Tuning an antibody Fv against a peptidoglycan binding-like domain

A tyrosine on one of the target's helices sat in the middle of this site, and in the starting model all three heavy-chain CDRs reached it. The target was a peptidoglycan binding-like domain-containing protein from Bacillales, and the binder was an antibody Fv. Every structure here was modelled, and each swap's effect was inferred from the predicted interface, not measured.

Target sequence: MVVNNGGNLSIAYFIAYLNLIIQAKQCSVICAQQYMLEKFFKGNPNHFGPVTYQSFIQATGVINK

Starting heavy and light chains: VH: QVQLVQSGAEVKKPGSSVKVSCKASGGPLAYDPLSWVRQAPGQGLEWMGWILAILGLINYAQKFQGRVIITADESSNTAYMELNSLKSEDTAVYYCAKQGPLGLYDDVELLILTIYIWGQGTMVTVSS VL: DIVLTQTPLSLPVSLGDQASISCRSSQSAPNSNAPSERHWYLQKPGQSPKLLIYKVSERFSGVPDRFSGSGSGTDFTLKISRVEAEDLGVYFCSQEENFLRVTFGAGTKLELK

Structure prediction before any mutation:
Amino acid sequence: MVVNNGGNLSIAYFIAYLNLIIQAKQCSVICAQQYMLEKFFKGNPNHFGPVTYQSFIQATGVINK
Amino acid sequence: QVQLVQSGAEVKKPGSSVKVSCKASGGPLAYDPLSWVRQAPGQGLEWMGWILAILGLINYAQKFQGRVIITADESSNTAYMELNSLKSEDTAVYYCAKQGPLGLYDDVELLILTIYIWGQGTMVTVSS
Amino acid sequence: DIVLTQTPLSLPVSLGDQASISCRSSQSAPNSNAPSERHWYLQKPGQSPKLLIYKVSERFSGVPDRFSGSGSGTDFTLKISRVEAEDLGVYFCSQEENFLRVTFGAGTKLELK
Repeated sequence: MVVNNGGNLSIAYFIAYLNLIIQAKQCSVICAQQYMLEKFFKGNPNHFGPVTYQSFIQATGVINK
Repeated sequence: QVQLVQSGAEVKKPGSSVKVSCKASGGPLAYDPLSWVRQAPGQGLEWMGWILAILGLINYAQKFQGRVIITADESSNTAYMELNSLKSEDTAVYYCAKQGPLGLYDDVELLILTIYIWGQGTMVTVSS
Repeated sequence: DIVLTQTPLSLPVSLGDQASISCRSSQSAPNSNAPSERHWYLQKPGQSPKLLIYKVSERFSGVPDRFSGSGSGTDFTLKISRVEAEDLGVYFCSQEENFLRVTFGAGTKLELK
């Protein structure tokens, strides 16, 4: 899947990558969330627009019990 | 549609190294995991590891830990797999394979990152 | 650590026959939705593998409806209702462990009698 400023990523997309980080780095949900912000979003929550960021935030909520 | 094109066949001596390239076209390769899978002649598929370049994450199968190096170059949209200290049993076809989210039709997809696009394979023959 | 056992390893058929291939995992994937982690691939002679079925039962784009998948627990099955010549090749099952590793079965060769 190509990620660009005009594309919106699903909640399921971000659940996948948050879980991958948690498993690969053996870290908490908060750690995975920070890692996504730094690496995927390049330190800018609006890097891919607000809809994509909102999906990311919703995904973190789903993963937290 | 993304396509993966690999470098040509190689003949190597035991103890040497091989580096196979995998160039993507039709989309960037950095945003989804890219796996390397090999198949010895007449045998099945053996997963070697994956790289998710946008996150800087790499995971190797235990069998290959210490011998395999998987890298990616975003500017050329190319991934590489290097296998060191080659032995005759490393003779195989080596595939790169792209994983991607395959979902349901509703608003909430189940989580899967399934291999669904394969390169054409690169034959590496290790013989003395 | 997971081993996938495919049966049979060789399946001779006539065109038009029904075919069934089974895969058994040595253990359940921990804390995962087993249907989402189990898939089937077809490798035709001289070609790369291609995805047929993902999530146990979901046909990939362009896969004919004569292919179906089912399963629960440690077992999952691929069925072909009427074998055609283009279906010949080697079928591999696979299982993922939360994106950390991928395991393949040994393969089942579907071939003409």

Numbering runs sequentially along each chain. Binder residues are called heavy or light, and all others belong to the target, including that central Tyr17. Each round tested a swap on the incumbent, the best design so far.

Round 1 tried heavy G56K in CDR-H2, where the glycine only grazed target Tyr35. Under this swap, predicted affinity fell sharply. No reliable pose emerged, so the cause is a guess, but the loop may need glycine's backbone freedom or lack room for lysine.

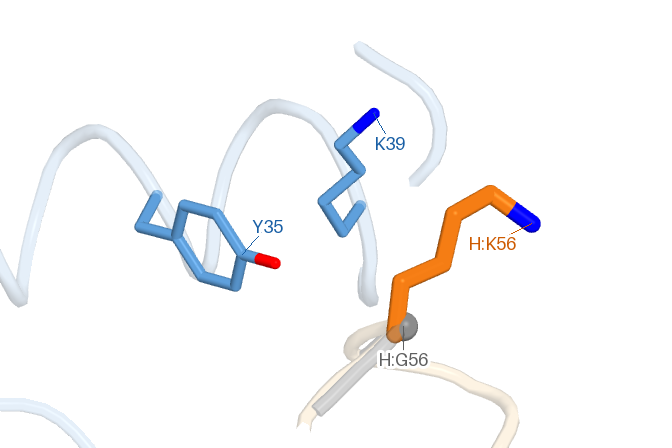
Heavy G56K with target Tyr35 and Lys39, showing the old side chain in gray, the new in orange and target residues in blue. Dashes in these pictures mark polar contacts in a single prediction; the description keeps to bonds found in a majority of the models.

Round 2 tried heavy L52V, shortening a CDR-H2 leucine that rested on target Tyr17. For this variant, predicted association was on par with the incumbent, which stayed. Valine merely brushed Tyr17 and Leu20, while heavy Leu57 picked up target Ile21. A smaller nonpolar residue seemed tolerable, perhaps because its neighbor compensated.

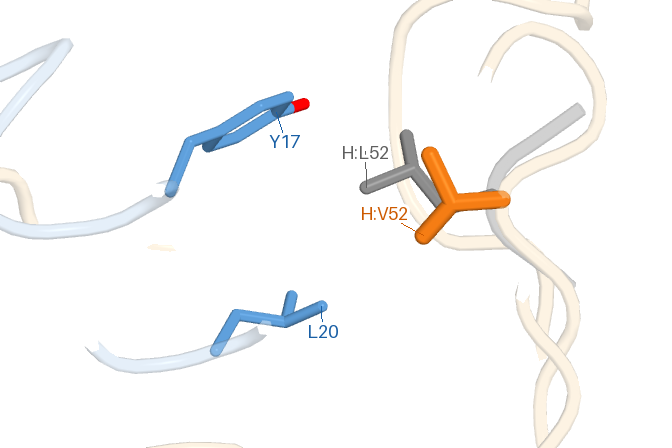
Heavy L52V beside target Tyr17 and Leu20.

Round 3 put heavy L52R at that same contact with target Tyr17. Once introduced, it severely impaired predicted binding. The model found no convincing pose. Arginine is long and charged, and probably could not be accommodated against this nonpolar patch.

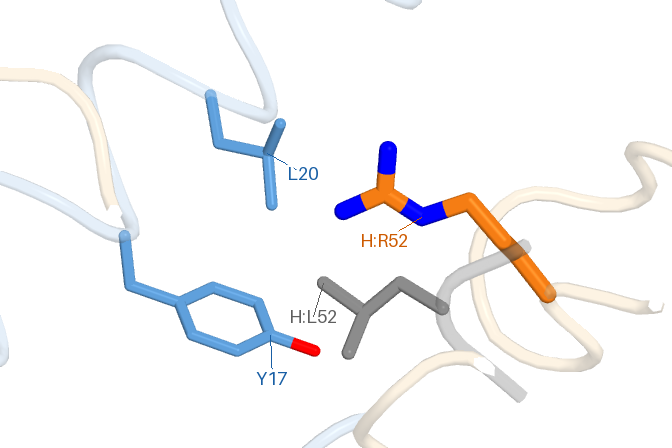
Heavy L52R with target Tyr17 and Leu20.

Round 4 tried heavy E109G in CDR-H3, where the glutamate lightly touched target Ala12. Modelling suggested better binding, and the variant became the incumbent. The glycine had no steady contact, but the pose shifted: heavy Glu74 formed a salt bridge with target Lys42, and heavy Tyr31 left target Val3. Shedding an unpartnered charge or loosening the loop may have let the binder settle differently.

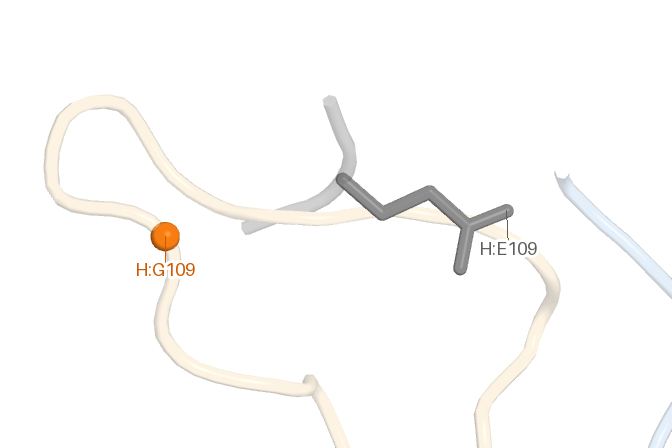
Heavy E109G, with the old binder laid onto the new pose and no target residue near enough to draw.

Round 5 tried heavy Y31D in CDR-H1. The tyrosine lay against target Phe40 and Phe48 and made backbone hydrogen bonds to target Tyr13 and Tyr17. Next to the incumbent, the variant was predicted to bind far worse. The pose moved, aspartate kept only the Tyr17 bond, and the heavy Glu74 salt bridge broke. A short carboxylate was likely a poor substitute for a ring among phenylalanines.

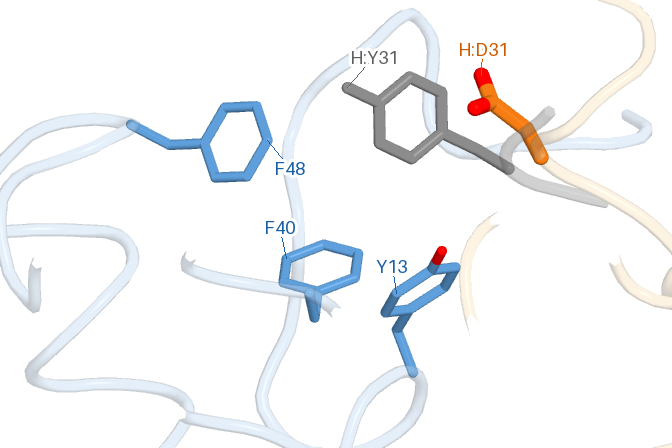
Heavy Y31D among target Tyr13, Phe40 and Phe48.

Round 6 tried heavy L52E, again replacing the leucine on target Tyr17. Computed affinity dropped steeply, and no dependable pose was found. With both charges faring badly and valine tolerated, the position appeared to need nonpolar character more than an exact size.

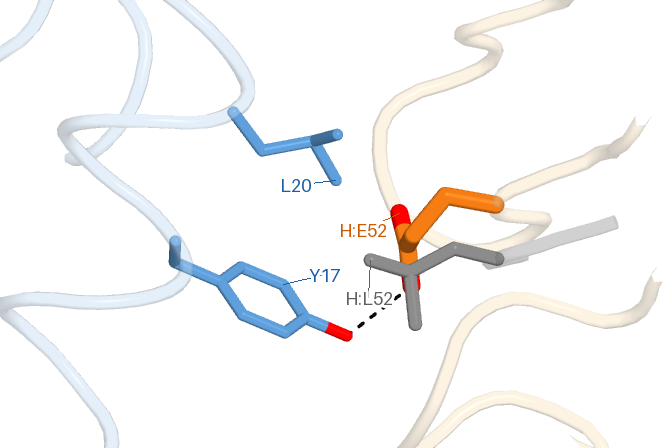
Heavy L52E next to target Tyr17 and Leu20.

Round 7 tried heavy Y31F, removing the hydroxyl from the ring that met target Phe40 and Phe48. Predicted association matched the incumbent's, and the swap was not kept. Phenylalanine held both contacts and the backbone bond to target Tyr13, added target Asn5 and Gly6, and lost the Tyr17 bond. Light Asn98 gained a hydrogen bond to target Gln23, while the heavy Glu74 salt bridge disappeared. Gains and losses may have cancelled.

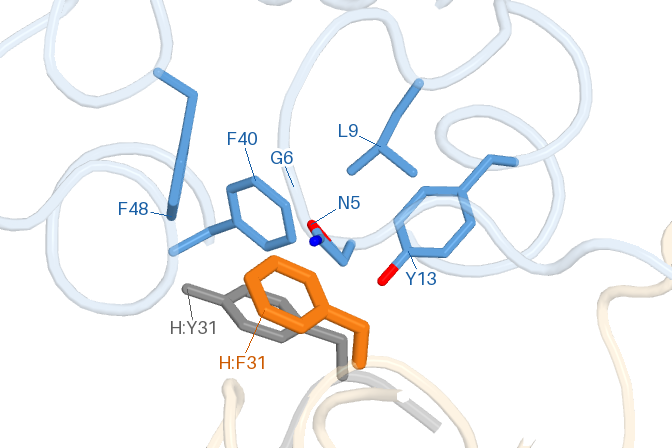
Heavy Y31F with target Asn5, Gly6, Leu9, Tyr13, Phe40 and Phe48.

Round 8 tried heavy I54Q, at a CDR-H2 isoleucine leaning on target Phe40. In this binder, the swap badly weakened predicted binding. No pose could be trusted, but a flexible polar amide plausibly covered that ring less well than a branched hydrocarbon.

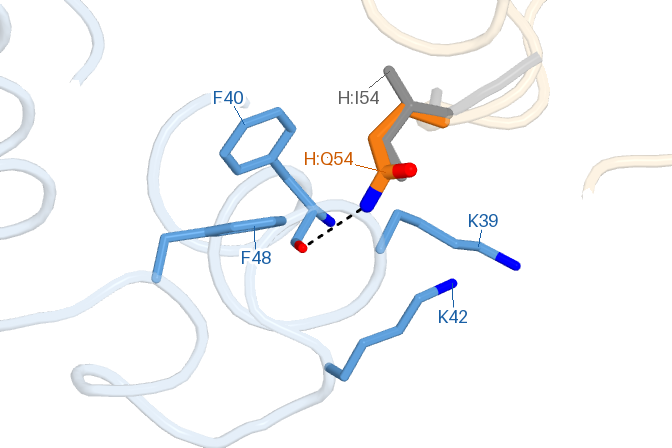
Heavy I54Q near target Lys39, Phe40, Lys42 and Phe48.

Round 9 tried light F99Q in CDR-L3, where the phenylalanine sat on target Ala16. The calculation pointed to better binding, and this became the incumbent, with heavy E109G retained. Glutamine hydrogen-bonded to target Gln23 and the pose shifted. Heavy Leu57 gained target Lys25 and Tyr35, and heavy Tyr105 took over Ala16, though the heavy Glu74 salt bridge was lost. Here the amide had a polar partner, and the repacking probably helped too.

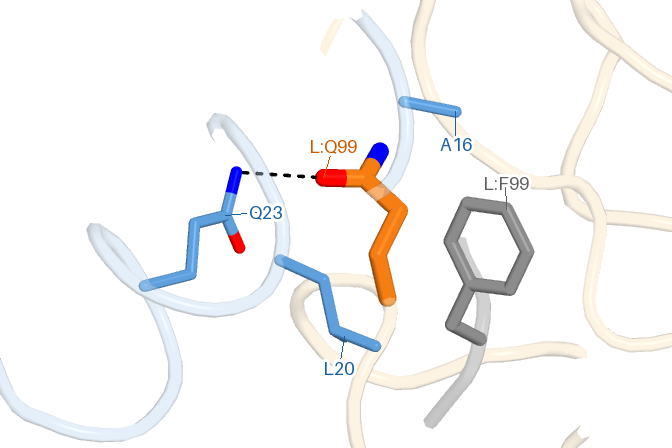
Light F99Q with target Ala16, Leu20 and Gln23.

Round 10 tried heavy P33Y, at a CDR-H1 proline that just reached target Tyr17. Compared with the incumbent, the variant was expected to bind worse. Tyrosine did pack against target Leu20, so the contacts do not explain the decline. Proline's rigidity may have been supporting the loop.

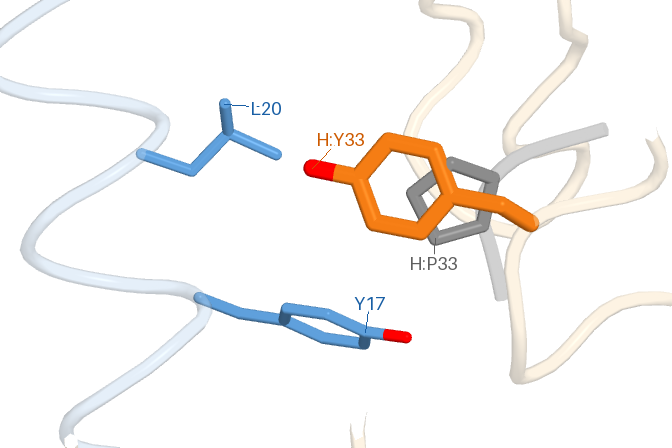
Heavy P33Y beside target Tyr17 and Leu20.

Round 11 tried heavy L57G, removing a CDR-H2 side chain that lay across target Lys25 and Tyr35. Predicted affinity plunged, and the model could not place the binder with confidence. Leucine had presumably covered the ring and the lysine's hydrocarbon stem, which glycine cannot do.

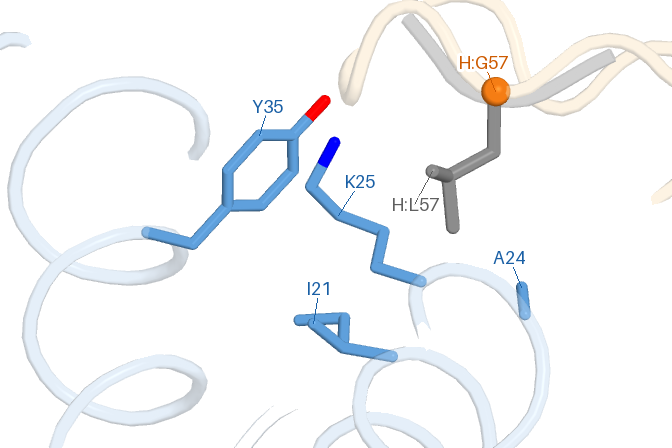
Heavy L57G laid onto the earlier design's pose, with target Ile21, Ala24, Lys25 and Tyr35.

Round 12 tried heavy Y31G. By then the tyrosine packed on target Val3 and Phe40, with backbone bonds to target Tyr13 and Tyr17. For the glycine variant, predicted association was less favorable than the incumbent's. Both bonds survived and heavy Ile54 moved onto Val3, so the missing ring was the likely cost.

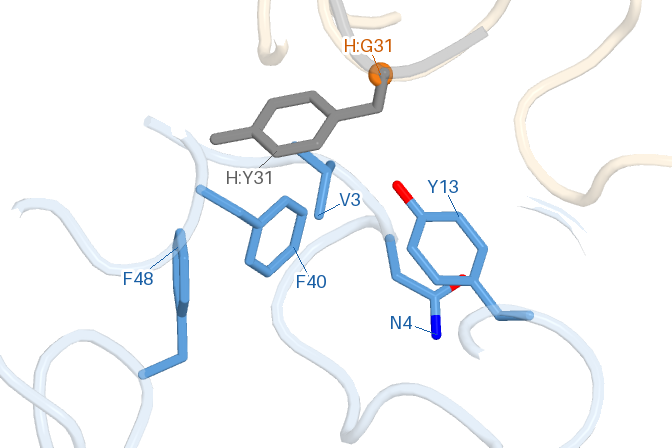
Heavy Y31G with target Val3, Asn4, Tyr13, Phe40 and Phe48.

Round 13 tried heavy P28T, where the CDR-H1 proline skimmed target Val3. The swap had no real effect on predicted binding and was dropped. Threonine made no lasting contact, suggesting that this peripheral position contributed little.

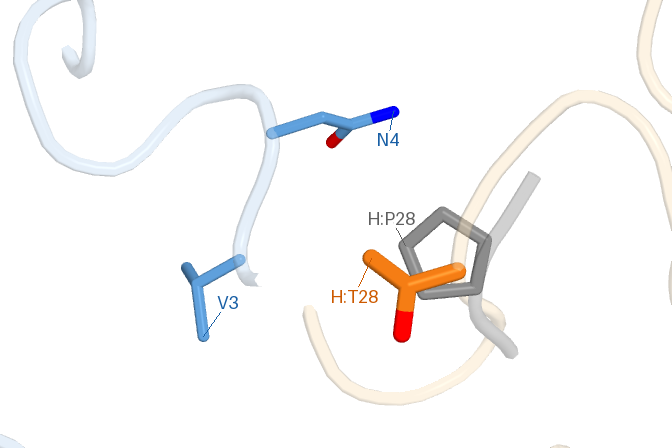
Heavy P28T near target Val3 and Asn4.

Round 14 tried heavy L111P, at a CDR-H3 leucine pressed against target Tyr17. Modelling indicated poorer binding. Proline had no stable contact, the pose shifted, and heavy Gly109 lost a backbone-to-backbone hydrogen bond with target Ala16. Proline probably both uncovered Tyr17 and bent the loop.

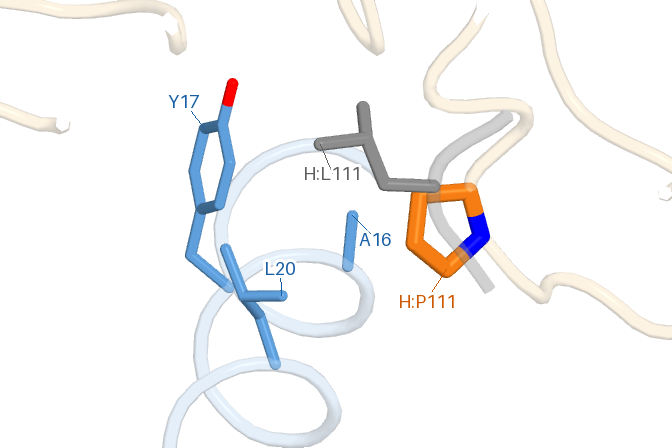
Heavy L111P with target Ala16, Tyr17 and Leu20.

Round 15 tried heavy L111M at the same contact with target Tyr17. The variant was predicted to bind about as well as the incumbent, which remained. Methionine spread over target Ala16, Tyr17 and Leu20. Heavy Gly109 traded its Ala16 bond for one to target Asn19, heavy Tyr105 left Ala16, and heavy Ile54 and Leu55 gained target Tyr17 and Met36, respectively. Another sizeable nonpolar side chain apparently did the same job.

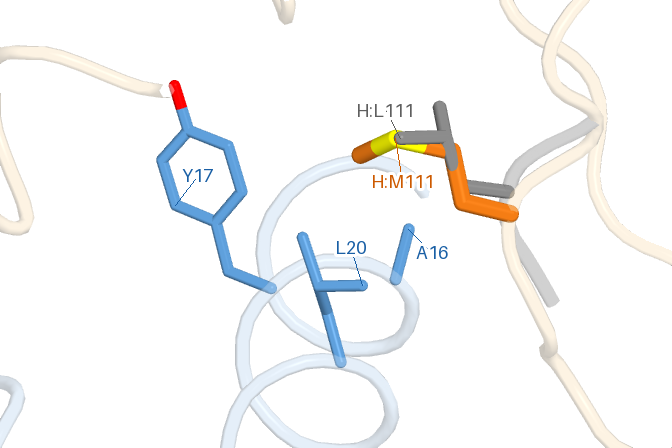
Heavy L111M alongside target Ala16, Tyr17 and Leu20.

Round 16 returned to heavy Y31F, now with light F99Q present and the tyrosine resting on target Val3 and Phe40. Under the swap, predicted affinity rose, making this the incumbent. Phenylalanine nestled against target Gly6, Leu9, Tyr13, Phe40 and Phe48 and kept the backbone bond to Tyr13, while heavy Leu55 gained packing on target Tyr35. The swap had been neutral in round 7, so the pose that came with light F99Q may have let the ring sit more snugly.

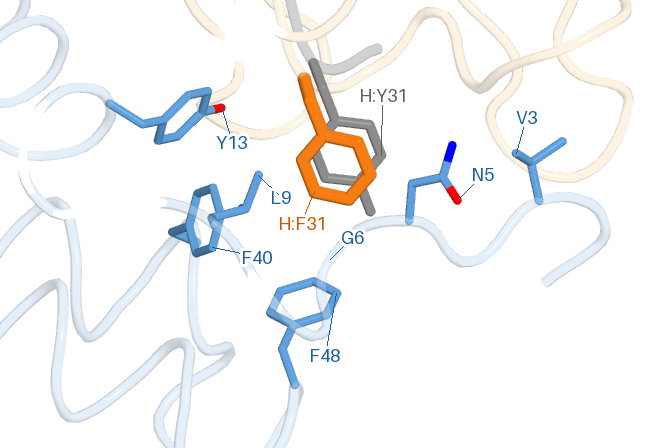
Heavy Y31F with target Val3, Asn5, Gly6, Leu9, Tyr13, Phe40 and Phe48.

That design was the best overall. It carried heavy Y31F, heavy E109G and light F99Q, had a confidently modelled interface, and was predicted to bind far better than the start.

Final heavy and light chains: VH: QVQLVQSGAEVKKPGSSVKVSCKASGGPLAFDPLSWVRQAPGQGLEWMGWILAILGLINYAQKFQGRVIITADESSNTAYMELNSLKSEDTAVYYCAKQGPLGLYDDVGLLILTIYIWGQGTMVTVSS VL: DIVLTQTPLSLPVSLGDQASISCRSSQSAPNSNAPSERHWYLQKPGQSPKLLIYKVSERFSGVPDRFSGSGSGTDFTLKISRVEAEDLGVYFCSQEENQLRVTFGAGTKLELK

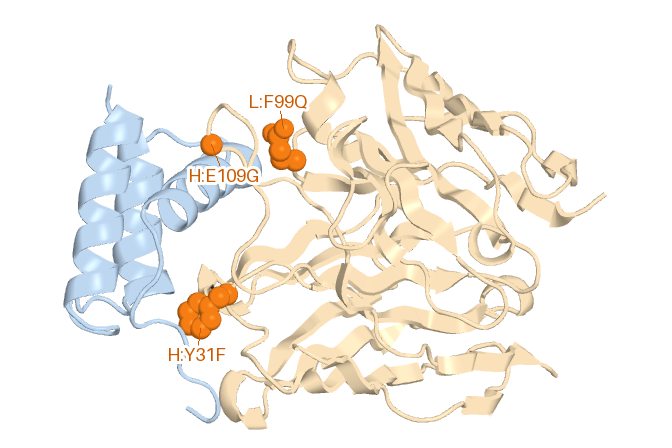
The whole final complex, with the target in pale blue, the binder in pale orange and side chains that differ from the start as orange spheres.

For this target, the predictions favored a mostly nonpolar grip. Target Tyr17 was best covered by leucine or valine at heavy 52 and leucine or methionine at heavy 111, with proline left at heavy 33. The pocket around target Phe40 and Phe48 called for a ring at heavy 31, preferably phenylalanine once light Gln99 was present, and a hydrophobic neighbor at heavy 54. Heavy Leu57 covered target Lys25 and Tyr35. Heavy Trp50, heavy Leu55 and light Leu100 also made contact but were never varied.

Glycine was preferred over the alternatives tried at heavy 56 and 109, and glutamine at light 99, where target Gln23 offered a partner. The predictions argued against charge at heavy 31 or 52, a polar amide at heavy 54, proline at heavy 111, and stripping the side chain from heavy 31 or 57. They also favored retesting a neutral swap after the pose has moved.